Side-chain swaps in a minibinder against a Bacillota toxin-antitoxin system protein

Target sequence: MKIHFAYYNQYKNGIDIAFSDNTLLFLSCAEAEKNLHTTPNSQRLIDNLAIDNPLMYAALALDCELQAWADAMDEDWSS

Starting binder, 89 residues: SSAEAVILRARLKAQVTGDKRISRLADRLAKRYGYPGNYGGTGLEYLDEEDAKELESIKKEKDPKKKSRRARKLLERALKKLKERAKNN

Modelled complex:
Amino acid sequence: MKIHFAYYNQYKNGIDIAFSDNTLLFLSCAEAEKNLHTTPNSQRLIDNLAIDNPLMYAALALDCELQAWADAMDEDWSS
Amino acid sequence: SSAEAVILRARLKAQVTGDKRISRLADRLAKRYGYPGNYGGTGLEYLDEEDAKELESIKKEKDPKKKSRRARKLLERALKKLKERAKNN
Repeated sequence: MKIHFAYYNQYKNGIDIAFSDNTLLFLSCAEAEKNLHTTPNSQRLIDNLAIDNPLMYAALALDCELQAWADAMDEDWSS
Repeated sequence: SSAEAVILRARLKAQVTGDKRISRLADRLAKRYGYPGNYGGTGLEYLDEEDAKELESIKKEKDPKKKSRRARKLLERALKKLKERAKNN
């Protein structure tokens, strides 16, 4: 099952997702992000991801990879 | 594109930090968006010799601030080369 379309819905703060089999899903950004451990920088990048690339945001959220993405995109590489 | 840049960043950061979560993320993104790496490799086999040598040097860097600064510079350089290769297609 692949994501066919994903659109950011600013009024609900979430992603409207359509799958290839015509299944529809609403993904709340508040719910997807509630357990994330982010810095101010990585949170800004997540917020921008949802708006600018909702397809990638949705794919990451549904695979439970938003935390790894936030860590990957953050500025500090010293770990 | 945007996905390709994210994948490059993730692969470089995974190598520099040793973080296997970031490595798995990069592999999943590459598969999803059609940028598969070399089978069983790091997915960075296309780096030129200069960048590959710098990456190996950065992995040995003991100063965390210097390591991070050098890694970000390597990423910028590699991204420019990636963008230029995309134009030649």

The site spans a largely helical stretch of the target, from Leu55 to Met73, and the acidic tail that follows, which carries Trp77. In the starting design, binder helices 1 and 4 flank Trp77, while helix 2 lies along the helical stretch. All structures here are modelled and all binding outcomes are predicted from those models, not measured.

1. Mutant L29H, set against the starting design, is predicted to bind far worse. Binder Leu29, in helix 2, only grazes target Leu60, yet with histidine the complex has no reliable pose. A polar ring may be poorly tolerated beside this hydrophobic surface.

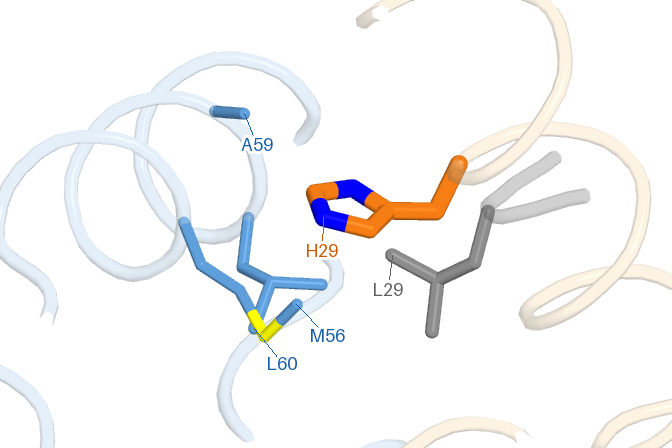
L29H near target Met56, Ala59 and Leu60, with the old side chain gray, the new one orange and target residues blue. Only one of the repeated predictions is pictured each time, with dashes for its possible hydrogen bonds; the text goes by what most predictions agree on, which may be fewer bonds.

2. Under L25K and R28F together, predicted binding is far worse. In binder helix 2, Leu25 rests against target Glu65, Ala68 and Trp69, and Arg28 forms a salt bridge with Glu65. The mutant has no dependable pose. Either a charge on a packing surface or the missing bridge could be responsible.

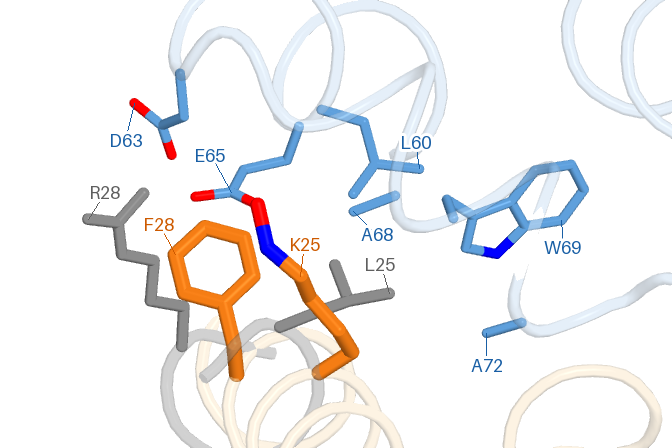
L25K and R28F with target Leu60, Glu65, Ala68 and Trp69.

3. As a result of R28E, predicted affinity decreases. Binder Glu28 makes no lasting target contact, plausibly because target Glu65 now faces a like charge. Binder Arg9 also loses its hydrogen bonds to the backbone of target Ala72 and Met73 and its contact with Trp77.

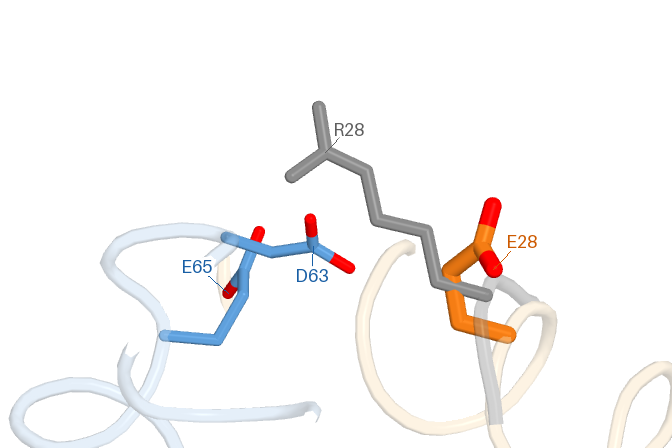
R28E beside target Asp63 and Glu65.

4. The pair R32W and A71G appears beneficial to modelled binding. In helix 2, binder Arg32 meets only target Ala59, whereas tryptophan covers Leu55 and Met56 too. In helix 4, Gly71 gives up most of alanine's contact with target Trp77. The broader hydrophobic cover is a plausible source of the gain, though this mutant cannot separate the swaps. Both enter the running best.

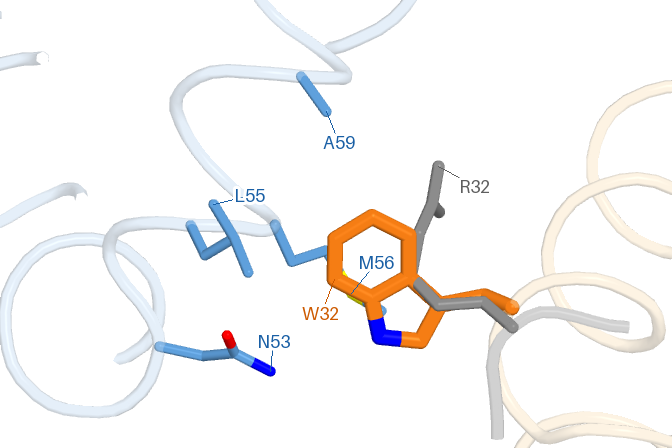
R32W with target Leu55, Met56 and Ala59, the old binder superposed on the new pose.

5. The R9Y mutant, modelled with the target, seems a far weaker binder. In the running best, Arg9 of helix 1 simply rests on target Met73. Tyrosine keeps that contact, reaches Trp77 and hydrogen-bonds to the backbone of Met73 and Asp74, so local contacts do not explain the drop. Farther off, binder Arg28 loses target Leu60 and its salt bridge with Glu65.

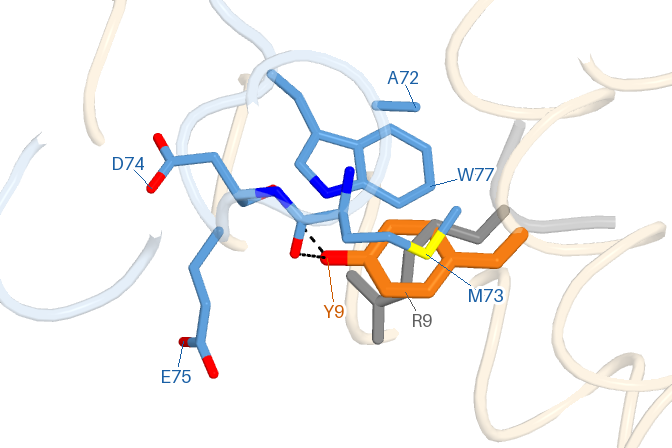
R9Y with target Met73, Asp74 and Trp77.

6. Mutant A10V, compared with the running best, is predicted to bind worse. Ala10, in binder helix 1, skims target Ala72 and Met73. Valine settles against Ala72, but binder Val6 parts from Met73. The branched side chain may be too bulky where the chains pass so close.

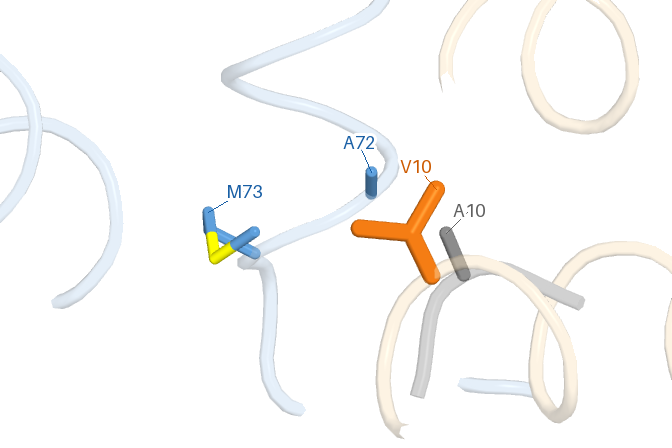
A10V beside target Ala72 and Met73.

7. Under R21Q, computed binding is far worse. Arg21, in binder helix 2, lies against target Ala68 and forms a salt bridge with Asp71; glutamine merely brushes Ala68. Binder Arg28 also loses its hold on target Ala59 and Leu60. These losses accompany the drop without establishing its cause.

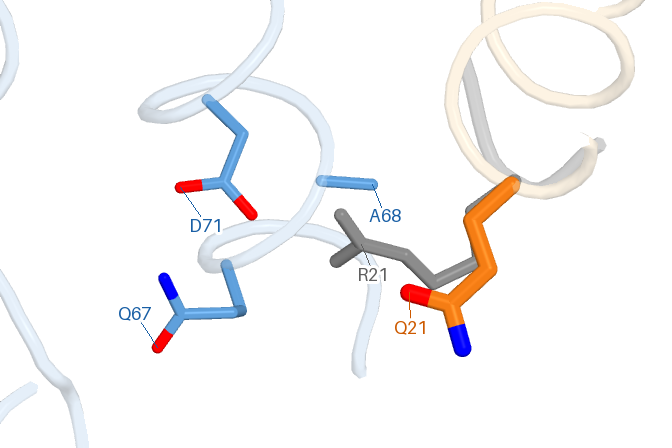
R21Q near target Ala68 and Asp71.

8. With L25M, predicted affinity increases. Binder Leu25 contacts target Ala68 and Trp69 in this design, and methionine adds Leu60 and Glu65. Its long, flexible, nonpolar chain probably follows the surface better than a branched one. Met25 joins Trp32 and Gly71 in the running best.

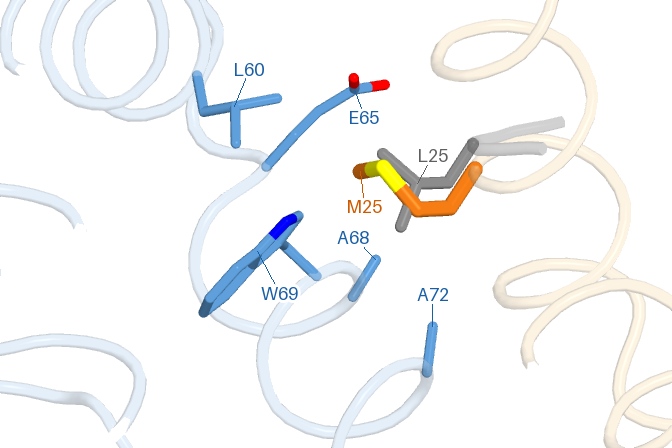
L25M with target Leu60, Glu65, Ala68 and Trp69.

9. M25S appears highly detrimental to modelled binding. Serine keeps target Ala68 and hydrogen-bonds to Asp71, but gives up Leu60, Glu65 and Trp69, and the binder shifts on the target. A small polar group seems a poor substitute for methionine's packing.

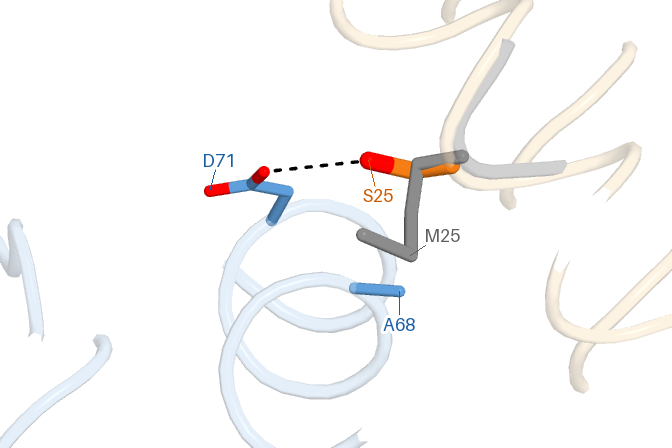
M25S with target Ala68 and Asp71, the old binder superposed on the new pose.

10. The W32F mutant is modelled as a weaker binder. In the running best, Trp32 sits on target Ala59, while phenylalanine meets Leu55 and Met56 instead. Aromatic character alone seems insufficient, and the larger indole may fit this patch better.

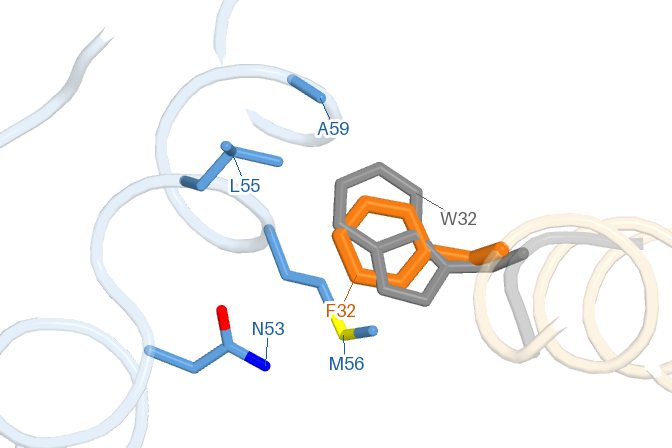
W32F with target Leu55, Met56 and Ala59.

11. Mutant R9E with L29P, against the running best, is predicted to bind far worse. Binder Glu9 still touches target Met73, and Pro29 adds Leu55 to leucine's contact with Met56. However, the binder moves, its Lys13 loses hydrogen bonds to the backbone of target Asp71 and Asp74, and its Arg21 loses the salt bridge. Proline may distort helix 2, and glutamate may be repelled by the acidic tail; their shares are unresolved.

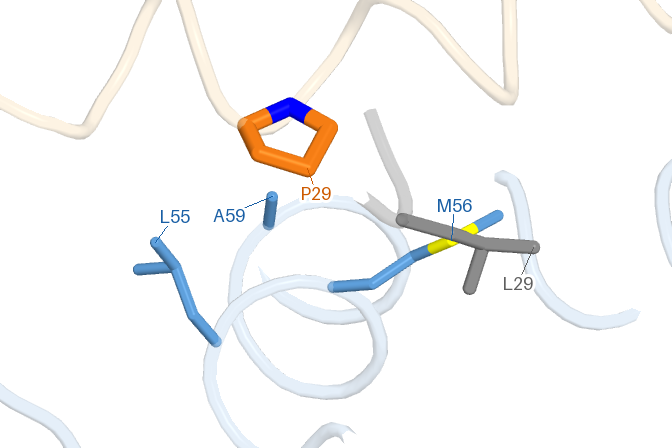
L29P with target Leu55, Met56 and Ala59, the old binder superposed on the new pose.

12. Under R21E, predicted binding is essentially unaffected. Binder Glu21 forfeits the salt bridge with target Asp71 and only skirts Glu65 and Ala68. The bridge thus seems dispensable here. The contacts do not explain why charge reversal is tolerated when glutamine, in an earlier running best, is so costly. Arg21 stays.

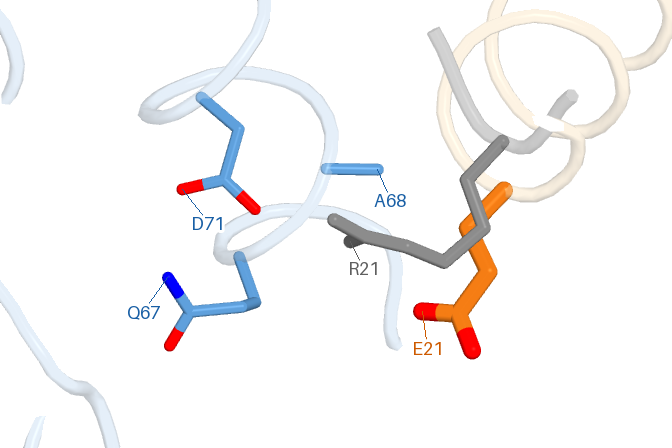
R21E near target Gln67, Ala68 and Asp71.

13. As a result of R28L, expected affinity falls. Binder Arg28 lies against target Asp63 and Glu65, forming a salt bridge with the latter. Leucine contacts Leu60 and Glu65 but cannot pair charges. Together with R28E, this suggests that the acidic patch favors a positive partner.

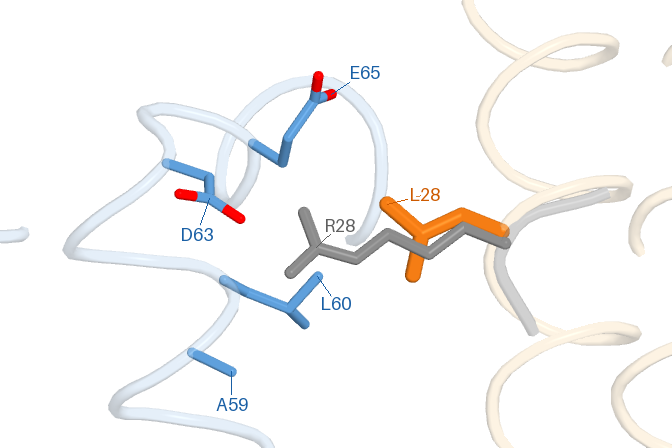
R28L with target Leu60, Asp63 and Glu65.

14. V6T appears inconsequential for modelled binding. Val6, in binder helix 1, has only glancing contact with target Met73, and threonine sits more firmly against it. Their similar shapes may explain the tolerance. Val6 is kept.

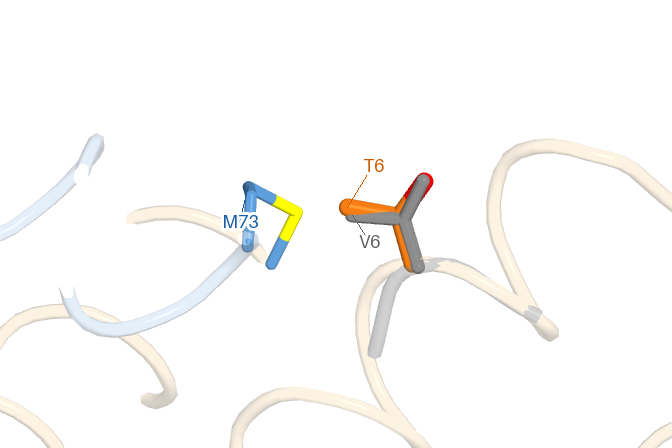
V6T beside target Met73.

15. The R72K mutant is modelled as binding about equally well. In binder helix 4, both side chains lean on target Trp77, and lysine adds a hydrogen bond to the backbone of Glu75. Either long, basic residue seems to serve, and Arg72 remains.

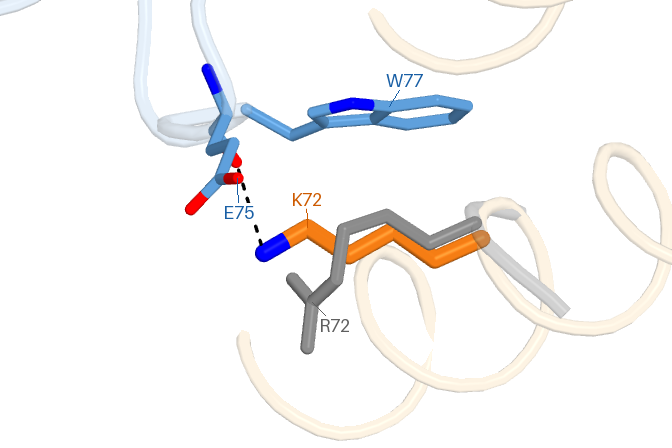
R72K with target Glu75 and Trp77, the old binder superposed on the new pose.

16. Mutant G71A, relative to the running best, is predicted to bind better. The restored methyl group presses on target Trp77, which glycine hardly reaches, and binder Arg9 regains hydrogen bonds to the backbone of target Ala72, Met73 and Asp74. Alanine may also steady helix 4. This suggests that the gain in mutant 4 comes from Trp32. The running best now carries Met25 and Trp32, with Ala71 restored.

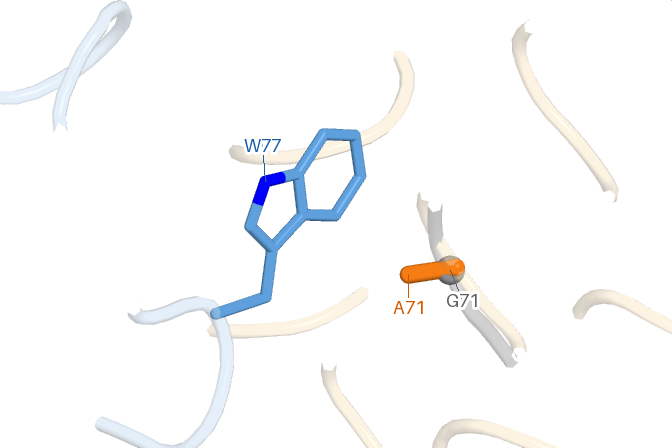
G71A beside target Trp77, the old binder superposed on the new pose.

17. Under M25I and L29F together, computed binding is far worse. Binder Ile25 keeps target Ala68 and Trp69 and gains Ala72, but loses Leu60 and Glu65. Phe29 keeps Met56 and trades Leu60 for Trp69. Both are hydrophobic, so shape is the likely problem, though neither swap can be singled out.

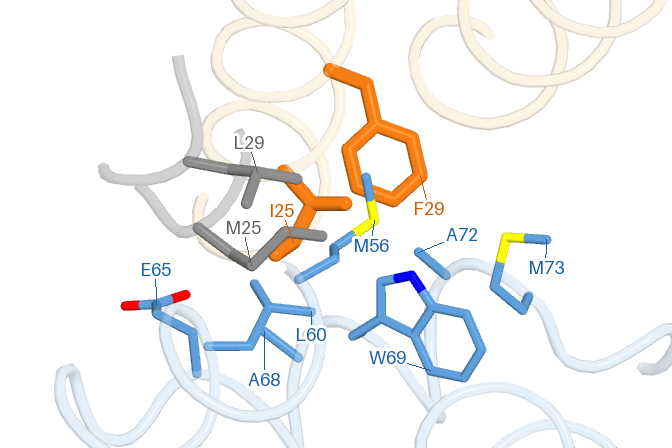
M25I and L29F with target Met56, Leu60, Glu65, Ala68, Trp69 and Ala72.

18. With S68W and A71L, predicted affinity drops sharply. Both new helix 4 side chains still touch target Trp77, but the hydrogen bond from binder Ser68 to its backbone disappears. Binder Leu12 also loses Trp77, and Arg9 loses hydrogen bonds to target Ala72 and Asp74. The combined bulk probably crowds the space around Trp77.

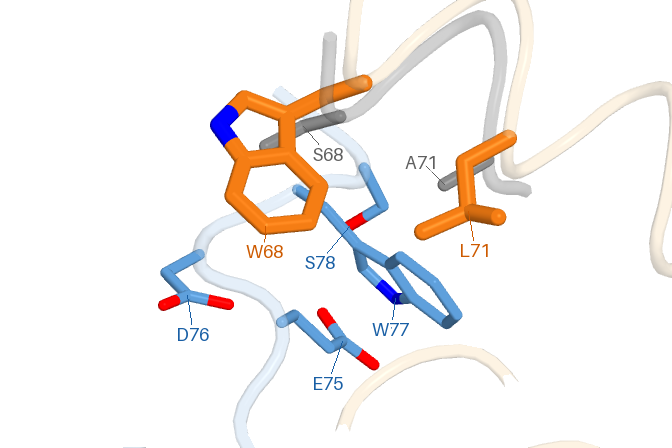
S68W and A71L with target Asp76, Trp77 and Ser78.

19. R9V appears detrimental to modelled binding. Binder Arg9 hydrogen-bonds to the backbone of target Ala72, Met73 and Asp74 and lies against Met73 and Trp77; valine retains only the Met73 contact. Since tyrosine fares poorly despite its hydrogen bonds, arginine's charge and flexibility may matter as well as its reach.

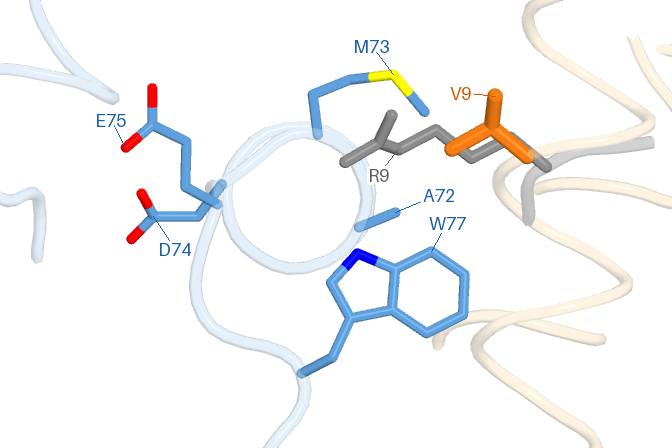
R9V with target Ala72, Met73, Asp74 and Trp77.

The overall best is mutant 16, which differs from the start by L25M and R32W. It is predicted to bind far better than the starting design, with a confidently modelled interface.

Final sequence: SSAEAVILRARLKAQVTGDKRISRMADRLAKWYGYPGNYGGTGLEYLDEEDAKELESIKKEKDPKKKSRRARKLLERALKKLKERAKNN

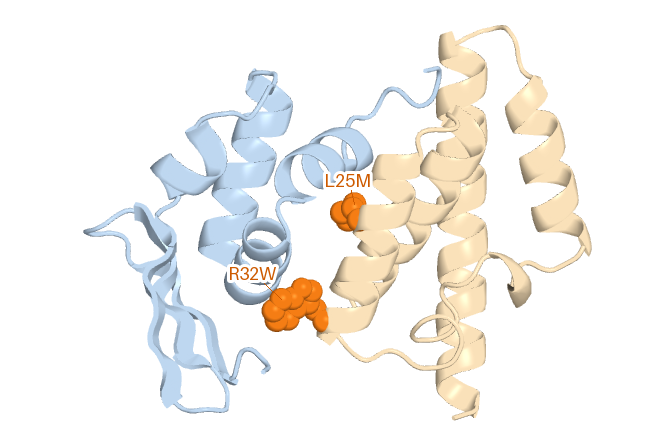
The final complex, with the target pale blue, the binder pale orange and side chains that differ from the start as orange spheres.

Along the target's helical stretch, the predictions favor well-fitted hydrophobic side chains on binder helix 2. Flexible Met25 spans target Leu60, Glu65, Ala68 and Trp69, and Leu29 meets Met56 and Leu60. The large ring of Trp32 covers target Ile3, Ala59, Leu62 and Asp63 in the final model and hydrogen-bonds to Asp63. Binder position 28 is best left positive, opposite target Glu65.

At the tail, the predictions favor a close enclosure of target Trp77, formed by binder Leu12, Val16, Thr17 and Leu75 together with the small Ser68 and Ala71. Binder Arg9 and Lys13 supply hydrogen bonds to the nearby target backbone. Conservative swaps are tolerated at binder positions 6 and 72, while position 21 gives mixed evidence.

The predictions disfavor serine at binder position 25, histidine at 29, phenylalanine at 32, valine at 10, glycine at 71, glutamine at 21, and the tested replacements for Arg9 and Arg28. They also disfavor enlarging positions 68 and 71 together.